# Designing a minibinder for a DUF507 protein

The target is a DUF507 domain-containing protein from Acidobacteriota, possibly one domain of a longer chain. Its binding site combines largely hydrophobic helical surfaces with an exposed strand edge and an acidic loop.

Target sequence: MRLSRDKVNQLAHAVTDAVAGLDEVEFVEDRNTIRLEVRKILEELLMQEARIDQAARQKIESQRRTIIEGSEEWSILYRKYYNEEVKKLGL

Starting binder, 66 residues: DDDDDDIIELLIILPMLLEIASEIIKLLRFKGGTTREAIREKIYKAVKKEVKKFVEEEEKEEEEEE

Co-folded model of the target and the binder:
């Protein structure tokens, strides 16, 4: 699942608004500054997911034989390598 | 049950949602009357709701192309 830059901006607005509605907290900075920090957090984590996906795909491609995307073997290896990359990052 | 294969994506997204909530807490000052854990849970739920809403809207737009 891939979010466009506009969708990330919209999500940052929505998350900031939802948090602003919590009576137990207040922002330490003005709202626009907070929204930009939320967007940065979202972008960084989405980039980490894309890196994990690409790393898993590269490990499949590094096999000495061709493993066709969409095959059962590909799906098994993808999940294996994806989970290994998640563990490396401590996620 | 097309959503059963999406469980793996949700498991991956769940750690990201918790990380997002943890980072957002750093941008907040507590007014009192609650715990950090309670606030993290509320932020987590709010972020999860917005992410699910955006995913559902994007899937709906792709299927209703005419």
């Amino acid at each position: 699942m891939r979010l466009s830059r506009d969708k990330v901006n919209q999500l940052a607005h929505a998350v900031t608004d939802a948090v602003a509605g919590l009576d137990e907290v207040e922002f330490v900075e003005d709202r626009n500054t907070i929204r930009l920090e939320v967007r940065k957090i979202l972008e960084e984590l989405l980039m980490q997911e894309a890196r994990i996906d690409q790393a898993a795909r590269q490990k499949i491609e590094s096999q000495r034989r061709t493993i066709i995307e969409g095959s059962e073997e590909w799906s098994i290896l993808y999940r294996k390598y994806y989970n290994e990359e998640v563990k490396k990052l401590g996620l | 049950d097309d959503d059963d294969d999406d469980i793996i994506e949700l498991l991956i997204i769940l750690p990201m949602l918790l990380e997002i909530a943890s980072e957002i807490i750093k941008l907040l000052r507590f007014k009192g009357g609650t715990t950090r854990e309670a606030i993290r849970e509320k932020i987590y739920k709010a972020v999860k709701k917005e992410v699910k809403k955006f995913v559902e809207e994007e899937e709906k737009e792709e299927e209703e192309e005419e």

All structures and binding effects here are computed, not measured. Each candidate mutates the parent sequence, the best binder so far, and is compared with it. Residues belong to the binder unless labelled as the target's.

## Candidate 1

Do E to Y at position 9, I to L at position 12, L to T at position 28 and R to E at position 29 reduce affinity?

Result: No, predicted affinity seems steady, so the parent sequence stays. On the binder's strand, T28 loses target V19 and E29 forfeits a salt bridge to target E26. The backbone hydrogen bond there survives, which may explain the tolerance.

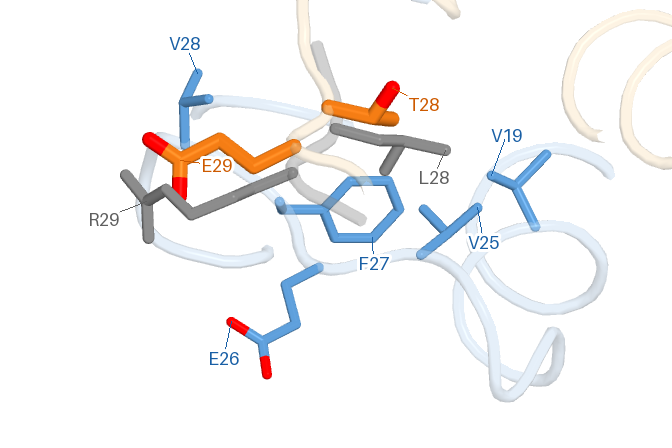
Mutations to T28 and E29 near target V19 and E26, with old side chains gray, new ones orange and target residues blue. Each close-up shows one of several predicted models, with close polar atoms joined by dashes; the text counts only contacts that most of the models share.

## Candidate 2

Do I to L at position 20 and E to K at position 58 strengthen the binder's hold?

Result: No, predicted binding stays roughly where it was. L20 keeps target L42 and L45 and adds target I41, while K58 brings a like charge near target K7. Neither is kept.

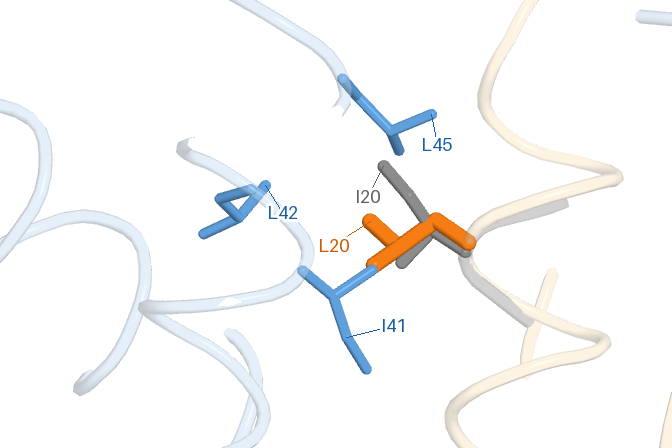
The mutation to L20, beside target I41, L42 and L45.

## Candidate 3

Is there any binding penalty from R to I at position 29, I to Y at position 43 and V to F at position 55?

Result: Yes, a penalty is predicted. I29 loses the salt bridge to target E26, although candidate 1 tolerated that loss. Bulk in the third helix is a likelier cause: Y43 puts a large ring against target V19, and F55 loses target M1.

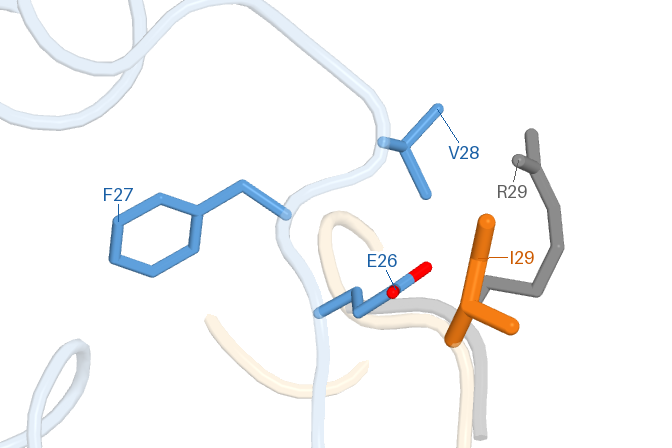
The mutation to I29, beside target E26 and V28.

## Candidate 4

Do I to Y at position 20, I to K at position 24, I to Y at position 43 and F to M at position 54 help, hurt or make no difference?

Result: They hurt predicted binding. The binder shifts, Y20 loses target L42, and M54 loses target K7 and L11. K24 brings a charged side chain to hydrophobic target I41, probably a poor match. Y43 again accompanies a decline.

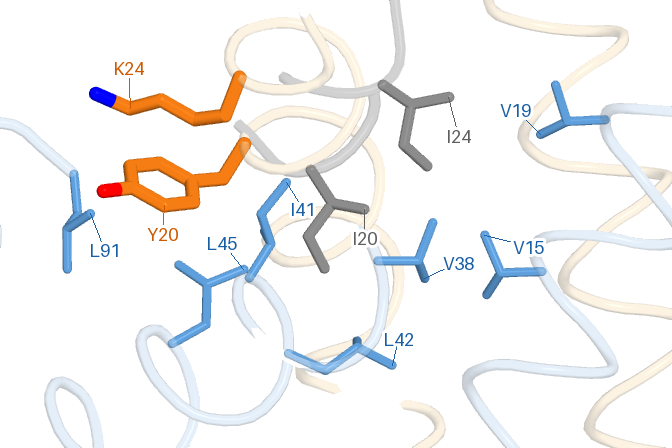
Mutations to Y20 and K24, near target I41, L42 and L45.

## Candidate 5

Assume M to N at position 16, F to P at position 30, K to E at position 31 and F to M at position 54. Is binding predicted to drop?

Result: No, it is predicted to stay level. N16 loses target E49, P30 loses target V25, and E31 sits near like-charged target E26. The surviving backbone bond from E31 to target E24 may matter more than these side chains.

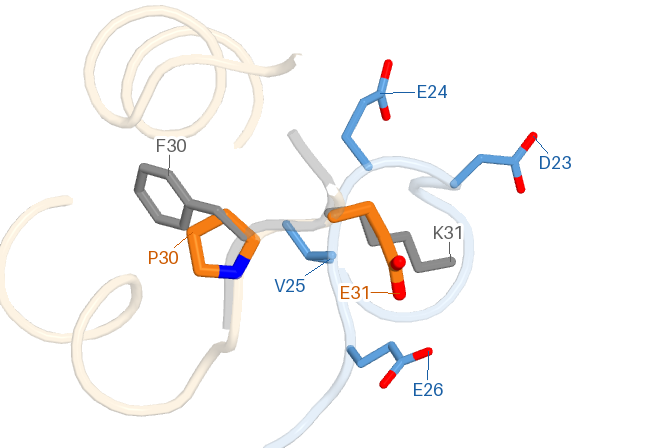
Mutations to P30 and E31, along target E24, V25 and E26.

## Candidate 6

What do I to L at position 12 and F to W at position 54 do to the interaction?

Result: Nothing notable; the modelled interaction holds. L12 trades target Y82 for Y78, and W54 trades target Q10 for L46, apparently even exchanges. The starting binder remains the parent sequence.

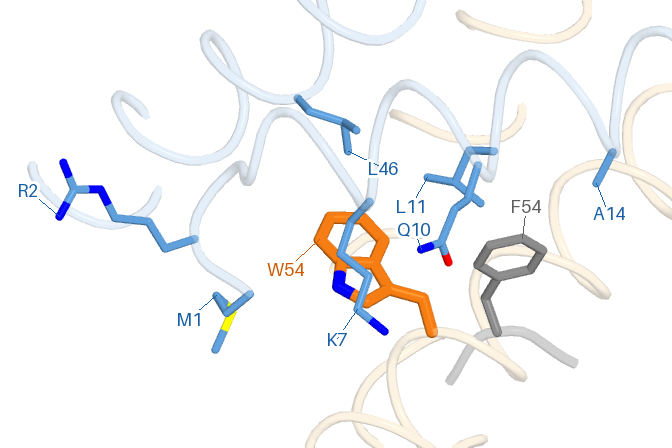
The mutation to W54, near target K7, Q10, L11 and L46.

## Candidate 7

Do D to S at position 1 and I to F at position 12 reduce affinity?

Result: No, predicted affinity seems to increase, and both are carried forward. Position 12 moves from target Y82 to target E49 and I52, where a larger ring can cover more surface. Nearby, E9 gains a hydrogen bond to the backbone of target L3. S1 makes no lasting contact, so F12 is the likelier contributor.

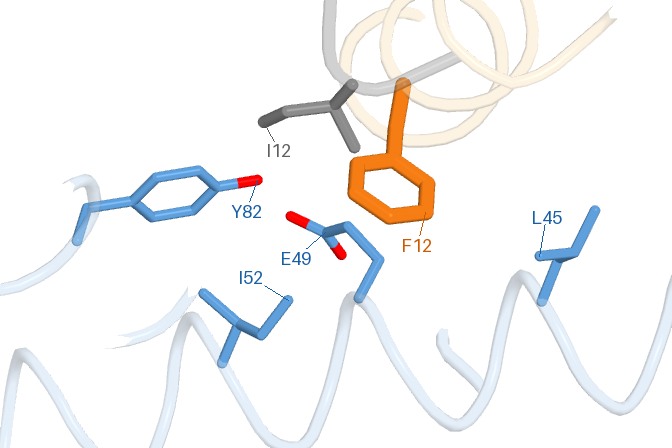
The mutation to F12 near target E49, I52 and Y82, with the old binder overlaid on the new pose.

## Candidate 8

Do L to F at position 27 and F to P at position 30 strengthen the binder's hold?

Result: No, computed binding hardly moves, and neither is kept. Like leucine, F27 rests against target I34 and E37 and keeps its backbone bond to target V28. P30 again gives up target V25.

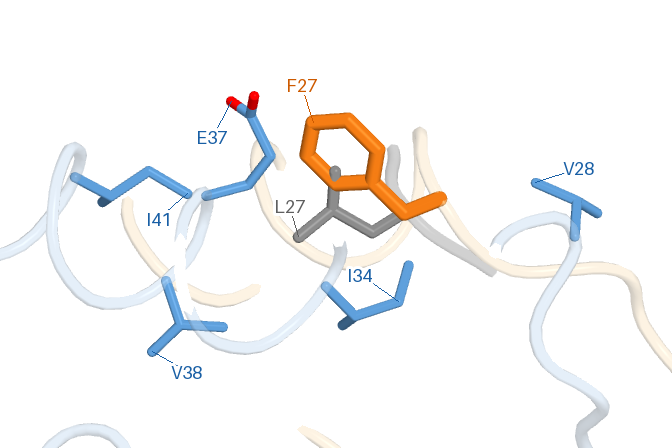
The mutation to F27, beside target V28, I34 and E37.

## Candidate 9

Is there any penalty from D to E at position 5, E to L at position 9, I to G at position 13 and E to L at position 61?

Result: None is predicted, and no bonus either, so the parent sequence stands. The mutated first-helix residues let go of target R2, L3 and L46, and F12 loses target E49 and I52. New contacts, such as L11 with target E49, do not clearly explain why so much loss is tolerated.

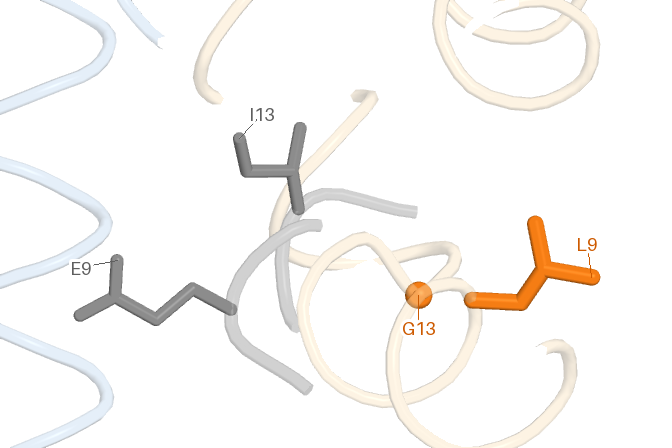
Mutations to L9 and G13, with the old binder overlaid on the new pose.

## Candidate 10

Do D to E at position 6, L to F at position 27, F to M at position 54 and E to L at position 58 help, hurt or make no difference?

Result: They help predicted binding, and all four join the parent sequence. The longer E6 hydrogen-bonds to the backbone of target S4, and flexible M54 adds target L3. L58 still touches target K7, without the salt bridge, while F27 keeps leucine's partners. No single mutation can be credited.

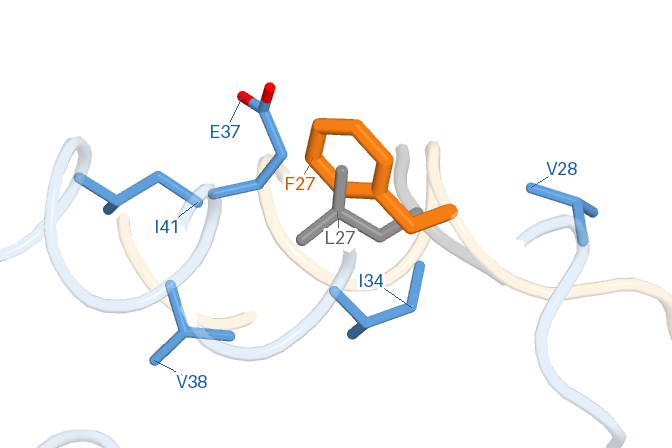
The mutation to F27, near target V28, I34 and E37.

## Candidate 11

Assume E to Q at position 23, K to R at position 42, E to P at position 50 and E to R at position 61. Is binding predicted to drop?

Result: No, it is predicted to stay level, and none is adopted. R42 preserves the positive charge and the salt bridge to target E24. Q23 still meets target I41, and P50 keeps target A14 and V15, despite proline's tendency to disrupt helices.

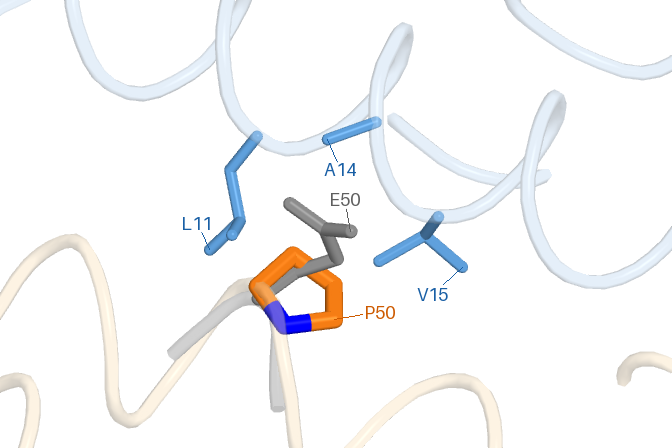
The mutation to P50, beside target A14 and V15.

## Candidate 12

What do L to F at position 28 and F to M at position 30 do to the interaction?

Result: Nothing notable is predicted, so the parent sequence stays. F28 keeps target V19, V25 and F27 and adds target I34, suggesting that leucine already covers this hydrophobic patch adequately. Position 30 only grazes target E24 either way.

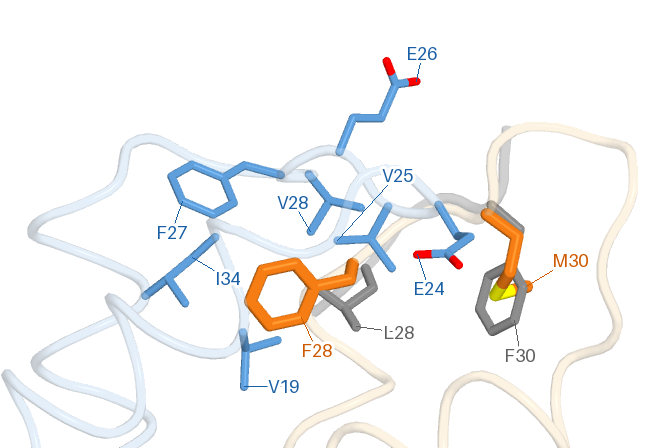
Mutations to F28 and M30, near target V19, V25, F27 and I34.

## Candidate 13

Do I to N at position 43 and E to D at position 61 reduce affinity?

Result: Yes, predicted affinity falls sharply. Polar N43 nearly loses target V19, and along the same helix V51 loses target L11. Position 61 had little contact to give up, so the hydrophobic fit at 43 is probably what matters.

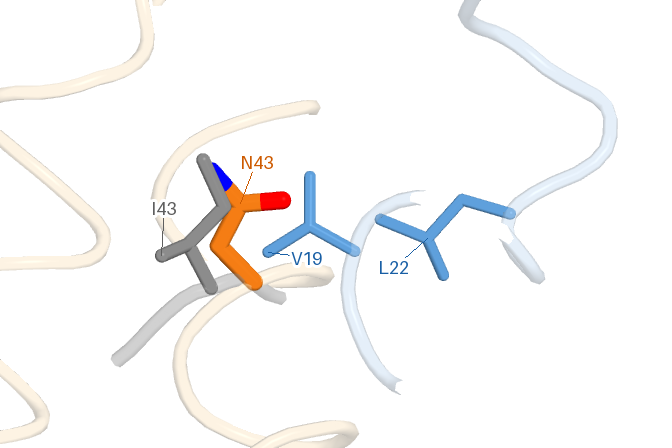
The mutation to N43, near target V19 and L22.

## Candidate 14

Do E to L at position 9, L to D at position 18 and K to R at position 31 strengthen the binder's hold?

Result: Yes, predicted binding strengthens, and all three are carried forward. L9 gives up hydrogen bonds to the target's backbone but lies against target L3 and removes a negative charge near target E49, possibly easing repulsion. D4 gains a salt bridge to target R2, and D5 bonds to target S4. R31 keeps lysine's contacts, and D18 stays off the interface. L9 also appeared in neutral candidate 9, so context may matter.

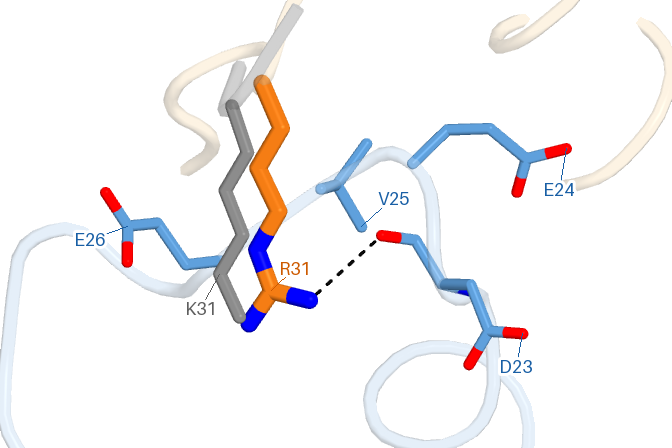
The mutation to R31, along target D23, E24, V25 and E26.

## Candidate 15

Is there any penalty from D to N at position 4, E to L at position 23, T to V at position 34 and K to R at position 42?

Result: Yes, a large predicted penalty. The binder repositions, N4 loses the salt bridge to target R2, and R42 loses the one to target E24. Arginine kept that bridge in candidate 11, so the combination is more suspect than arginine itself.

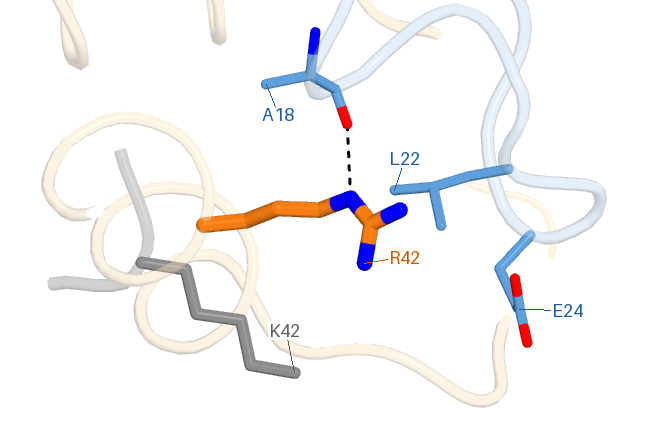
The mutation to R42, near target A18, L22 and E24.

## Candidate 16

Do F to P at position 30, I to G at position 39 and K to F at position 42 help, hurt or make no difference?

Result: They hurt predicted binding badly. G39 has no side chain to rest on target E24 and V25, and F42 cannot form the salt bridge. P30 was tolerated earlier, which points to these two.

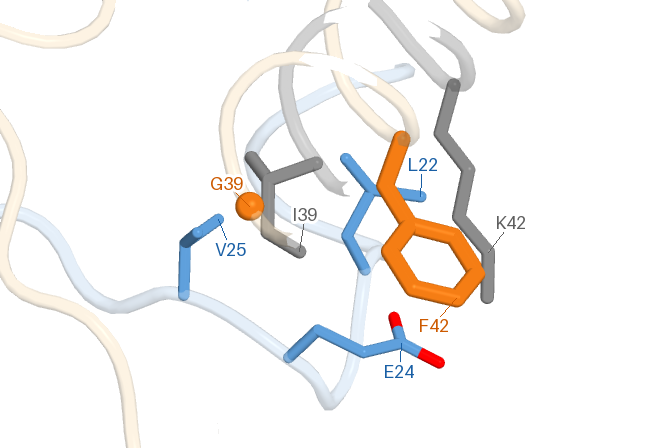
Mutations to G39 and F42, near target L22, E24 and V25.

## Candidate 17

Assume E to D at position 6, L to K at position 11 and K to F at position 42. Is binding predicted to drop?

Result: Yes, it is predicted to drop steeply. K11 abandons leucine's contacts with target R79 and Y82, perhaps repelled by the arginine. F42 keeps target L22 but loses target E24. Position 6 has no stable contact before or after.

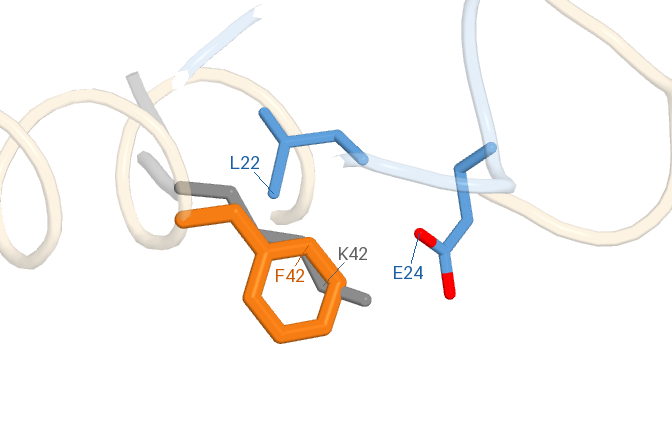
The mutation to F42, near target L22 and E24.

## Candidate 18

What do I to F at position 24, R to L at position 29, K to Y at position 42 and V to M at position 51 do to the interaction?

Result: They greatly loosen the modelled interaction. F24 reaches more hydrophobic surface, but L29 and Y42 lose salt bridges to target E26 and E24, and M51 only brushes target L11. The added packing apparently cannot compensate.

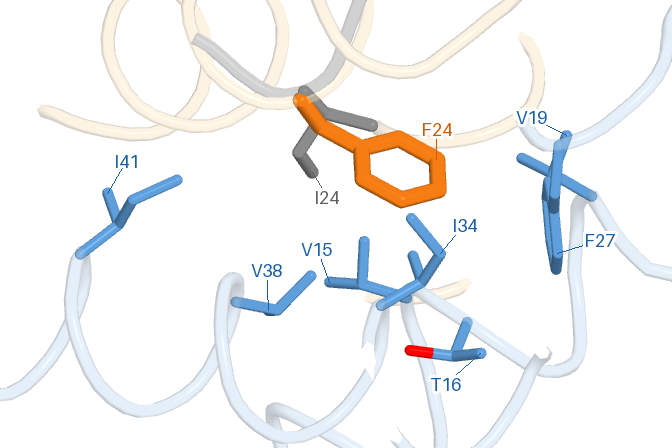
The mutation to F24, among target V15, V19, F27, I34 and V38.

## Candidate 19

Do F to D at position 12, M to V at position 16, F to M at position 27 and K to F at position 42 reduce affinity?

Result: Yes, predicted affinity decreases greatly. D12 replaces broad packing, including target L45, I52 and Y82, with a like charge beside target E49. V16 loses target L89 and F42 loses the salt bridge, while M27 keeps the same partners.

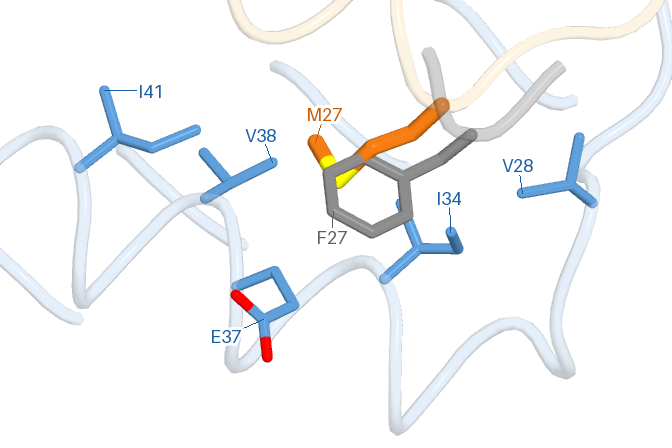
The mutation to M27, beside target V28, I34 and E37.

## What this target wants

Candidate 14 is the best design, predicted to bind far better than the start. It combines the mutations of candidates 7, 10 and 14.

Final sequence: SDDDDEIILLLFILPMLDEIASEIIKFLRFRGGTTREAIREKIYKAVKKEVKKMVEELEKEEEEEE

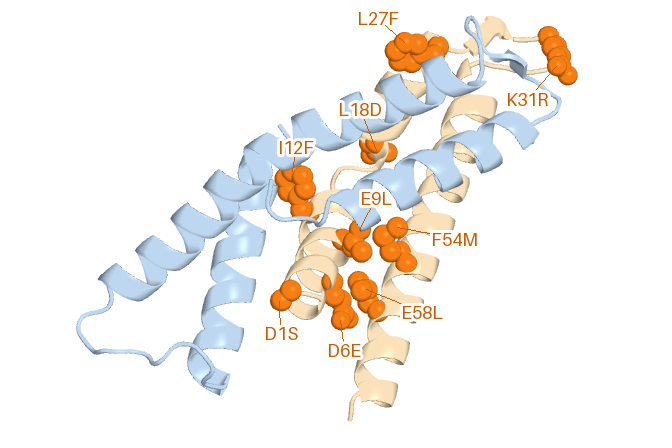
The final complex, with the target pale blue, the binder pale orange and side chains that differ from the start as orange spheres.

The predictions favor an aromatic ring at binder position 12, between target L45, I52 and Y82, with hydrophobic neighbors at 9 and 11. They also favor isoleucine at 39 and 43, against target V25 and V19. Backbone bonds from positions 27, 29 and 31 follow the target's strand edge and tolerate varied side chains.

Position 42 appears to need a positive charge paired with target E24. Every candidate that lost this bridge fared far worse, although each carried other mutations and also lost the bond from D5 to the backbone of target S4.

Since mutations always came in groups, these preferences are inferences. The predictions argue against aromatic residues at 42, asparagine or tyrosine at 43, glycine at 39, and charged replacements for the hydrophobic residues at 11, 12 and 24.